# Reading a minibinder's interface with an HxlR-type protein

A tryptophan, with its broad aromatic ring, stands out on one helix of this binding site. It belongs to an HTH hxlR-type domain-containing protein from Alphaproteobacteria, the target of a 70-residue minibinder with two helices.

Target sequence: MRQQNRSPVNQAVIEELLTTRNSKWTLTVVLHLRHDTLRFSELQREIGSISQKALTSSLRALERDGFVSRTSYATIPPRVDYALTELGAEALKAFEAFEAFAARHWHRVLEARQLFDARDADQLEPPVLRISTGR

Starting binder: MSLELTREELEENIRLSRRLMKRDWRSFKRRYKKASEEEREEIVKRMKEDAEYLNERIITAKKMIKELEQ

Co-folded model of the target and the binder:
Amino acid sequence: MRQQNRSPVNQAVIEELLTTRNSKWTLTVVLHLRHDTLRFSELQREIGSISQKALTSSLRALERDGFVSRTSYATIPPRVDYALTELGAEALKAFEAFEAFAARHWHRVLEARQLFDARDADQLEPPVLRISTGR
Amino acid sequence: MSLELTREELEENIRLSRRLMKRDWRSFKRRYKKASEEEREEIVKRMKEDAEYLNERIITAKKMIKELEQ
Repeated sequence: MRQQNRSPVNQAVIEELLTTRNSKWTLTVVLHLRHDTLRFSELQREIGSISQKALTSSLRALERDGFVSRTSYATIPPRVDYALTELGAEALKAFEAFEAFAARHWHRVLEARQLFDARDADQLEPPVLRISTGR
Repeated sequence: MSLELTREELEENIRLSRRLMKRDWRSFKRRYKKASEEEREEIVKRMKEDAEYLNERIITAKKMIKELEQ
């Protein structure tokens, strides 16, 4: 693979994928599909706490990115199956690695933020109104 | 991934992870029964990895809840 450089497309793709991953339900849906092909109702039941609207939105986003395949069967009644694609399985591995980093190091990130925020507060000119770091 | 999850969101993540562990166990049993002997070693390895991953998610969420209580 050639050295990655200044391509705006690569940056835009990375930012898009990170935004998709920030969906509350994206990881949960992917995890339920990693071993099984499921219908919409089976997914909703197995997850338990997801609304139909949220599941529809998550599946549409995952399909758009190529992580989930949707197969429609012309049966009576109609049947639609969802499955994780090979690309989706690769994406899951990457996401699991990032979660593992967060699990190992989240205290260090929080500590660094706290130290930085305290240093900034001490270096600011005294304002009339101080803005707390409460988020 | 957000480090600013609420207590309620963390508790929901624990419940979801536990439900998924139960489903993973059912899926494992089905896949193991259908598999050849050659395939079974990899299926067991993946089951252990999946269980470790979900357990780490639960442990992490519990630690984060404890930090919020301080």

That tryptophan is W106, and it lies against the binder's second helix. The first helix runs past target L31, H32, D36 and E46. Each new design is made from the working design, the best one so far, and compared with it. All structures and outcomes here reflect how a prediction model sees the interface, and none is a laboratory measurement.

## The first helix and the N-terminal loop

What happens when E12→K reverses a charge on the binder's first helix?

Predicted affinity falls. Binder E12 forms a salt bridge with target K24 and a hydrogen bond with target S49, whereas the lysine version cannot be placed reliably. Repulsion from K24 is a plausible cause, though there is no dependable structure to check.

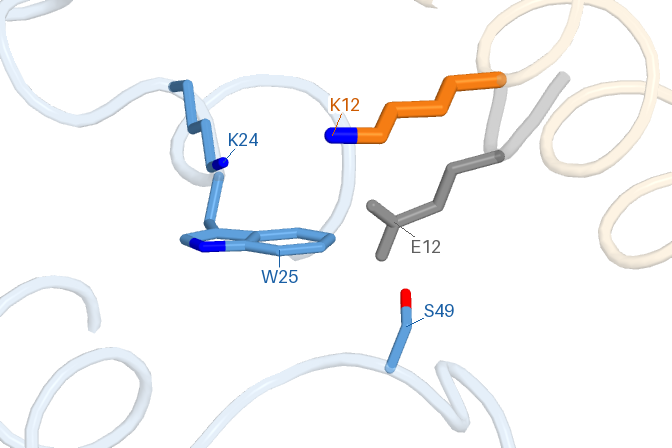
E12→K beside target K24, W25 and S49, with the old side chain in gray, the new one in orange and target residues in blue. Throughout, dashed lines are the polar contacts of just the one model drawn; the text follows the consensus of the predictions, so the two can differ.

How does a design fare with E4→W in the N-terminal loop and R19→F on the first helix?

It comes out behind in the prediction. Binder E4 only grazes target R113, but R19 hydrogen bonds to the target backbone at R45, E46 and I47. With both edits, the binding arrangement becomes uncertain. Phenylalanine cannot replace those hydrogen bonds, which may explain the loss, although either edit could contribute.

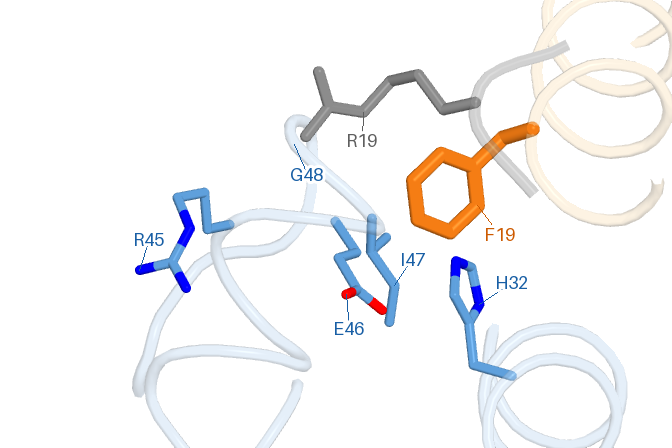
R19→F with target H32, R45, E46, I47 and G48.

## Around target W106 and A103

What does E67→F do near the end of the second helix?

The edit is computed to be favorable, and it enters the working design. Binder E67 rests against target W106, while F67 reaches both W106 and L110. Binder E56 also gains contact with target A103. An aromatic ring probably suits this nonpolar patch better than a carboxylate, which prefers to stay hydrated.

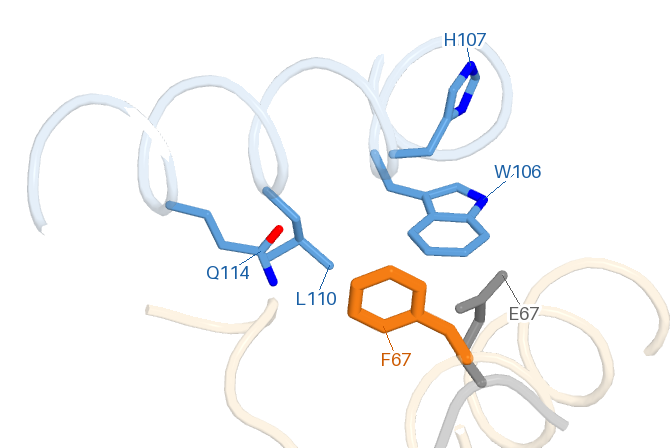
E67→F with target W106, H107, L110 and Q114.

What follows from combining T60→F and K63→M on the same helix?

The predicted effect is negative. Binder T60 touches target A103, and F60 extends that contact to A102 and W106. However, K63 leans on W106, whereas M63 only skims target A103 and H107. Binder L3, E56 and M64 also lose their respective contacts with V109, A103 and W106. The new ring may displace its neighbors, but the two edits cannot be judged separately.

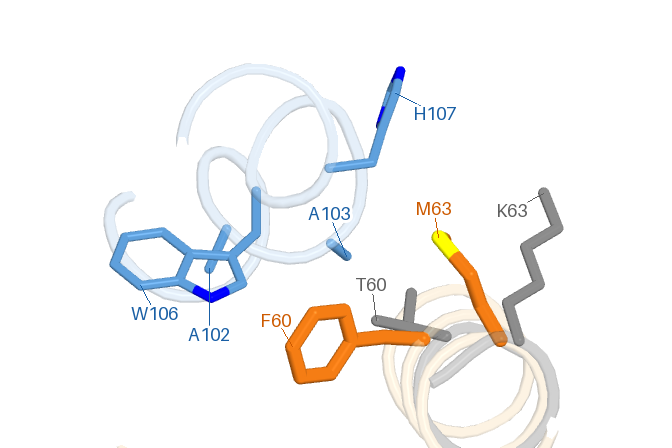
T60→F and K63→M with target A102, A103, W106 and H107.

And what of E56→F, about a turn earlier in the helix?

This edit is predicted to be deleterious. Like the glutamate, F56 lies against target A103. Binder M1 gains contact with target F98, but L16 no longer packs against target W25, nor Y53 against target E99. The extra bulk seems to shift the interface without finding a new partner of its own.

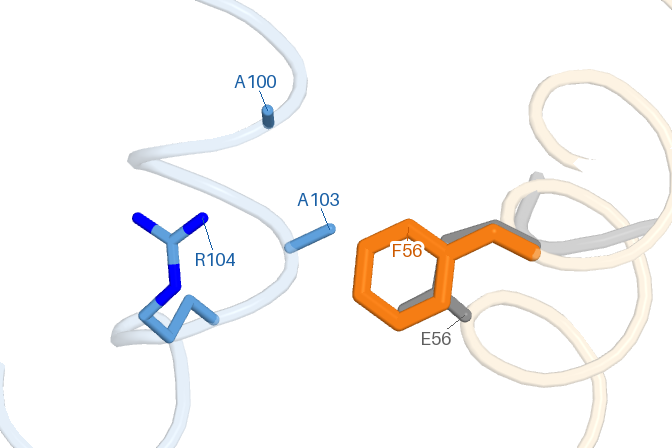
E56→F with target A100, A103 and R104.

## Facing target R34, E96 and E99

Where does a design land with D24→E on the first helix and E56→I on the second?

It lands far behind in the prediction. Beforehand, binder D24 forms a salt bridge with target R34 and E56 touches target A103; afterward, no reliable complex emerges. The longer acid may misalign the bridge, or the branched isoleucine may fit poorly, and this pair cannot distinguish the two.

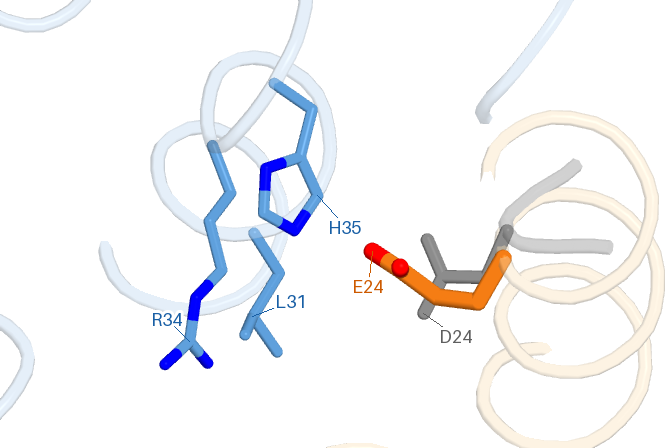
D24→E with target L31, R34 and H35.

How does the second helix take Y53→E?

The change is computed to be unfavorable. Binder Y53 lies against target L31, E96 and E99 and hydrogen bonds to E99. E53 still touches E96 but brings a negative charge close to both target glutamates, so repulsion is the likely cost. Binder E56 also loses contact with target A103.

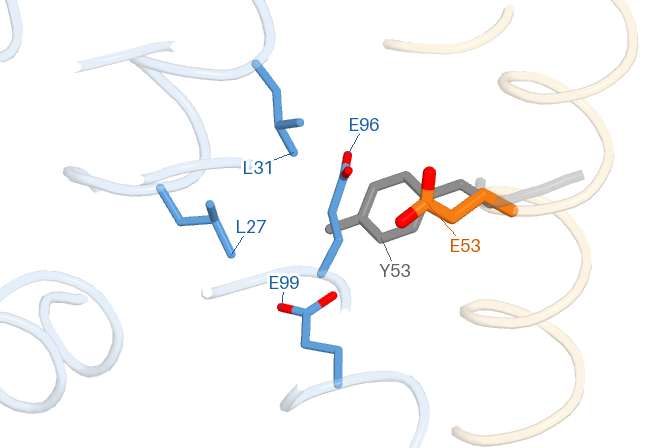
Y53→E with target L27, L31, E96 and E99.

## The binder's N-terminal loop

What is the effect of placing an acid in the loop with L3→E?

It is predicted to be neutral, and the working design keeps its leucine. Binder L3 touches target V109 and L110, while E3 has no lasting partner. The hydrogen bond from binder E12 to target S49 also disappears. These contacts apparently contribute little.

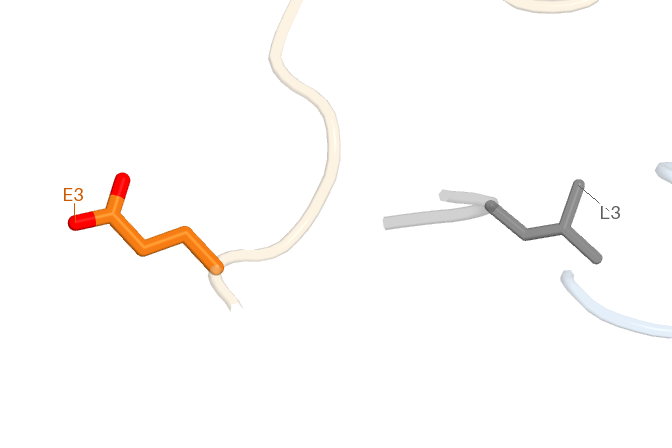
L3→E, with the old binder laid onto the new pose and no target residue near enough to draw.

What about M1→P at the very start of the chain?

Predicted affinity stays about level, and the edit is not kept. Binder M1 only brushes target V109, and proline makes no steady contact. Binder E12 trades its hydrogen bond to target S49 for a salt bridge with K24. Such a loosely attached terminus probably has little to lose.

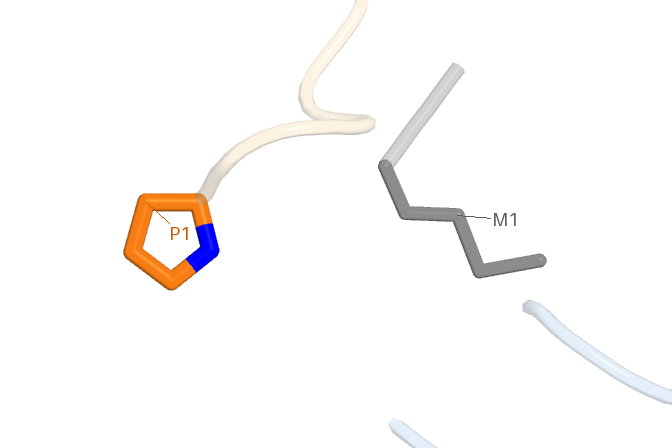
M1→P, with the old binder overlaid on the new pose and no target residue within drawing range.

## Near target L31 and F98

What happens when Y53→S puts a small polar side chain on the second helix?

The design comes out about even in the prediction, so tyrosine stays. Serine gives up the contacts with target L31, E96 and E99 and forms no stable replacements. The ring thus appears dispensable, which suggests that the earlier glutamate suffers mainly from its charge.

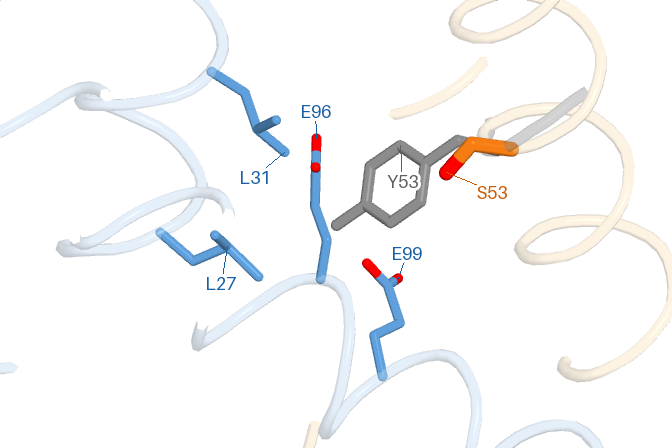
Y53→S with target L27, L31, E96 and E99.

How does L16→F, a larger nonpolar residue on the first helix, compare?

Predicted affinity falls. Binder L16 sits against target W25 and I47, but F16 lies against T28, L31 and H32 instead. Although binder R23 gains contact with H32, R19 loses its hydrogen bonds to the target backbone at R45 and E46, and E12 loses its bond to S49. Accommodating the ring seems to disturb the nearby polar contacts.

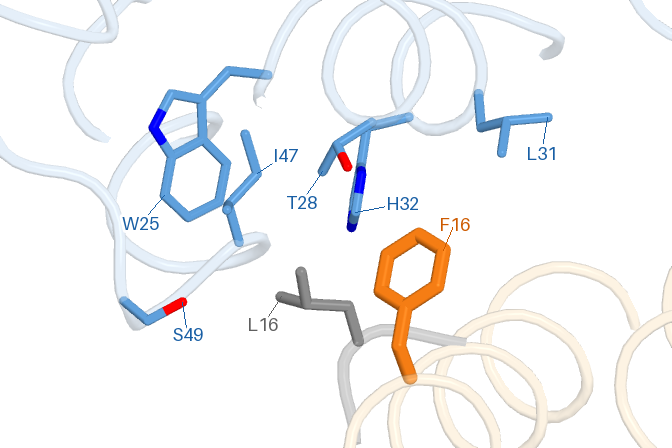
L16→F with target W25, T28, L31, H32, I47 and S49.

What does M1→Q do at the binder's N-terminus?

The predicted effect is neutral, leaving the working design unchanged. Methionine's faint contact with target V109 goes, and glutamine finds no consistent partner. Together with the proline result, this suggests that position 1 matters little to the interface.

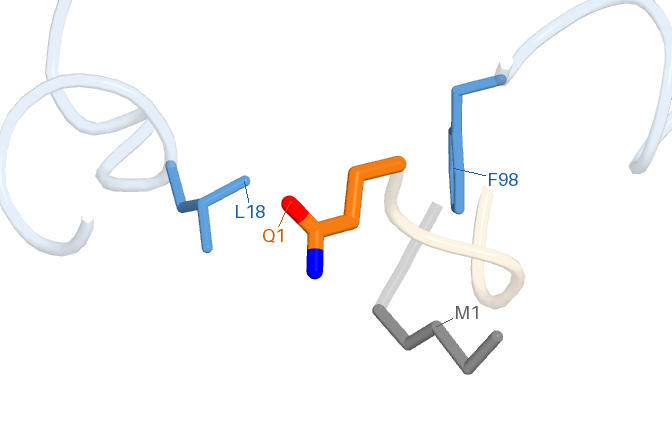
M1→Q with target L18 and F98, the old binder laid onto the new pose.

## Along target H32 to D36

What comes of R23→H on the first helix?

Predicted affinity rises sharply, and this becomes the working design. Binder R23 lies against target D36, L38 and E46, forming salt bridges with the acids. H23 hydrogen bonds to those same acids and still touches L38 and E46. It also rests against target H32 and hydrogen bonds to its backbone. Elsewhere, binder E12 exchanges its bond to target S49 for a salt bridge with K24. The compact histidine ring probably fits this polar niche more precisely than a long, flexible arginine.

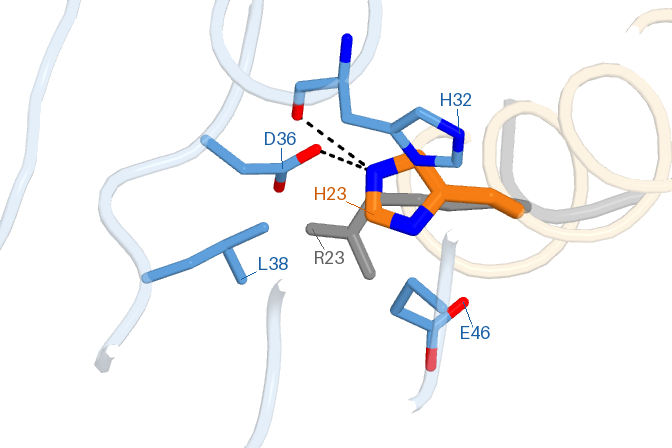
R23→H with target H32, D36, L38 and E46.

How does the design respond to L54→W on the second helix?

The edit is computed to be strongly unfavorable. Binder L54 has only marginal contact with target R34, and the tryptophan version has no trustworthy placement. So slight a contact does not explain the loss, though the large ring might crowd the interface or the binder's own fold.

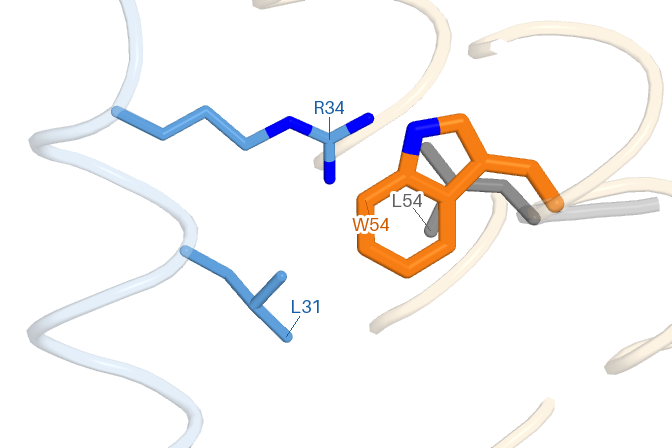
L54→W with target L31 and R34.

What if neighbors on the first helix change together, as H23→Q and D24→Q?

The predicted effect is strongly negative. The edits remove both the histidine that engages target H32, D36, L38 and E46 and the charge that pairs with target R34, and the binder's position becomes uncertain. Glutamine can hydrogen bond but offers neither a ring nor a charge. Either loss, or both, may be responsible.

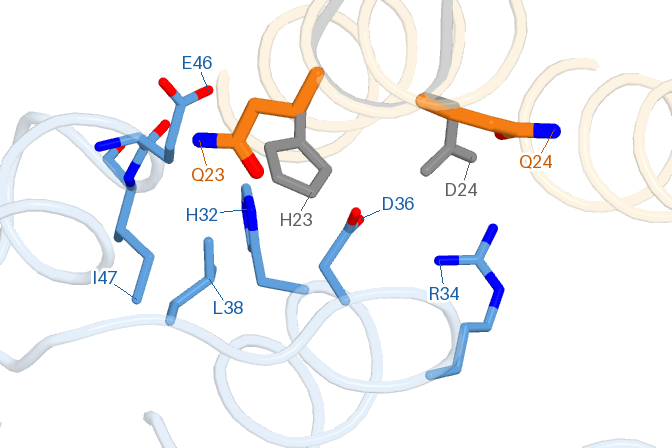
H23→Q and D24→Q, laid onto the earlier design's pose, with target H32, R34, D36, L38, E46 and I47.

How do R46→Q and Y53→R fare together on the second helix?

The pair comes out ahead in the prediction, and both edits join the working design. Binder R46 hardly reaches target H35, whereas Q46 settles against it. R53 replaces the tyrosine's contacts at target L31, E96 and E99 with packing and a salt bridge at E96. Binder H23 loses contact with target L38. A benefit from opposite charges would fit the neutral serine and unfavorable glutamate at position 53, but neither edit is tested alone.

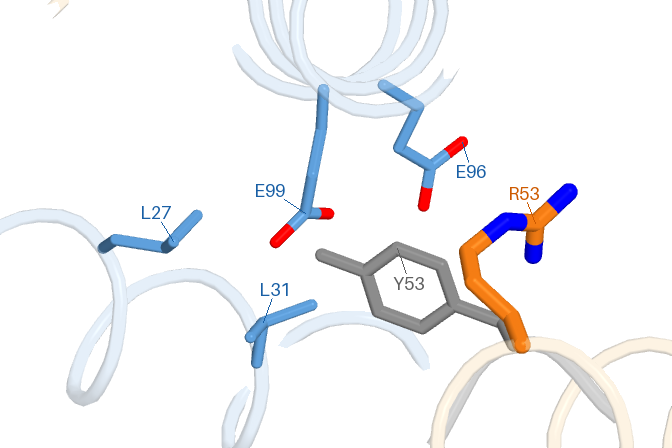
Y53→R with target L27, L31, E96 and E99.

## The middle of the first helix

What does the charge reversal R19→D bring?

It is predicted to be deleterious. Binder R19 lies along target I47 and hydrogen bonds to the backbone of R45, E46 and I47, while D19 scarcely reaches I47. Backbone carbonyls need hydrogen bond donors, and neither aspartate nor the earlier phenylalanine supplies one, which plausibly contributes to both outcomes.

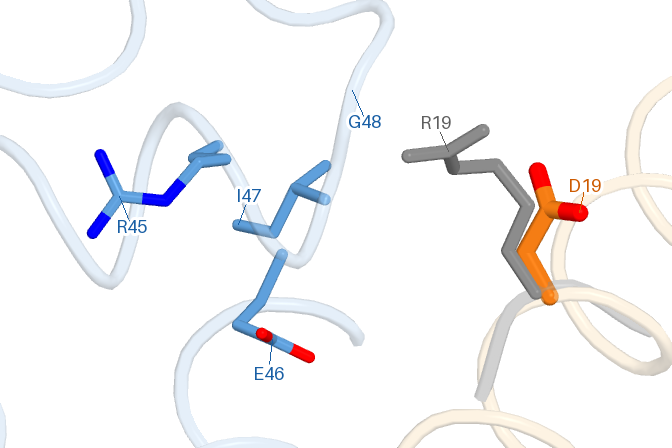
R19→D with target R45, E46, I47 and G48.

And what happens next door with L20→S?

Predicted affinity falls steeply. Binder L20 nestles against target L31 and H32, whereas serine makes only glancing contact with them and T28. Binder D50 gains packing against target R34, evidently too little to compensate. The small hydroxyl side chain probably leaves a gap where leucine provides close nonpolar contact.

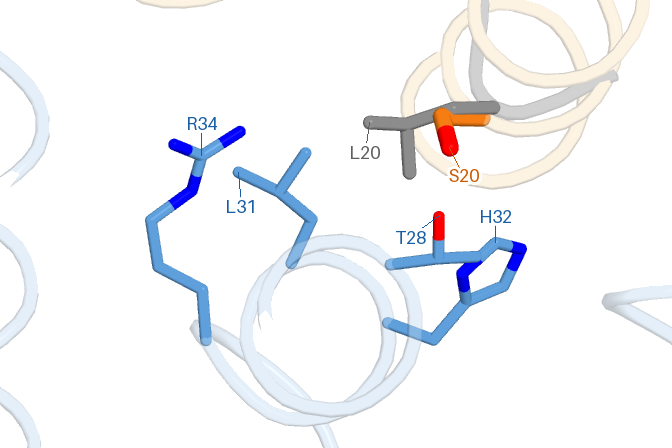
L20→S with target T28, L31, H32 and R34.

## The whole interface

The best design overall carries R23→H, R46→Q, Y53→R and E67→F. It comes out far ahead of the starting binder in the prediction, and its interface is modelled with confidence.

Final binder: MSLELTREELEENIRLSRRLMKHDWRSFKRRYKKASEEEREEIVKQMKEDAERLNERIITAKKMIKFLEQ

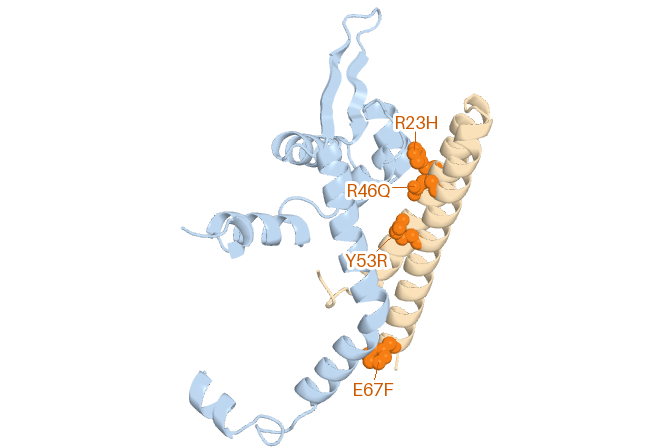
The final complex, with the target in pale blue, the binder in pale orange and side chains that differ from the start as orange spheres.

## What this target wants from a binder

On the binder's first helix, the predictions favor histidine at 23, hydrogen bonding to target H32, D36 and E46, and leucine at 20 against target L31 and H32. They also favor leucine over phenylalanine at 16, a long donor such as arginine at 19, and glutamate over lysine at 12. Aspartate at 24, paired with target R34, looks worth keeping, though it is only ever changed alongside another residue.

On the second helix, they favor phenylalanine at 67 against target W106, L110 and Q114. Glutamine at 46, beside target H35, and arginine at 53, beside target E96, are favored as a pair. Binder R26, R30, D50 and R57 form modelled salt bridges with target E46, D36, R34 and E99, respectively, but their importance is untested.

Binder positions 1 and 3 tolerate the edits tried. The predictions argue against acids at 19 or 53, a small polar residue at 20, and bulky aromatic rings at 16, 54 or 56.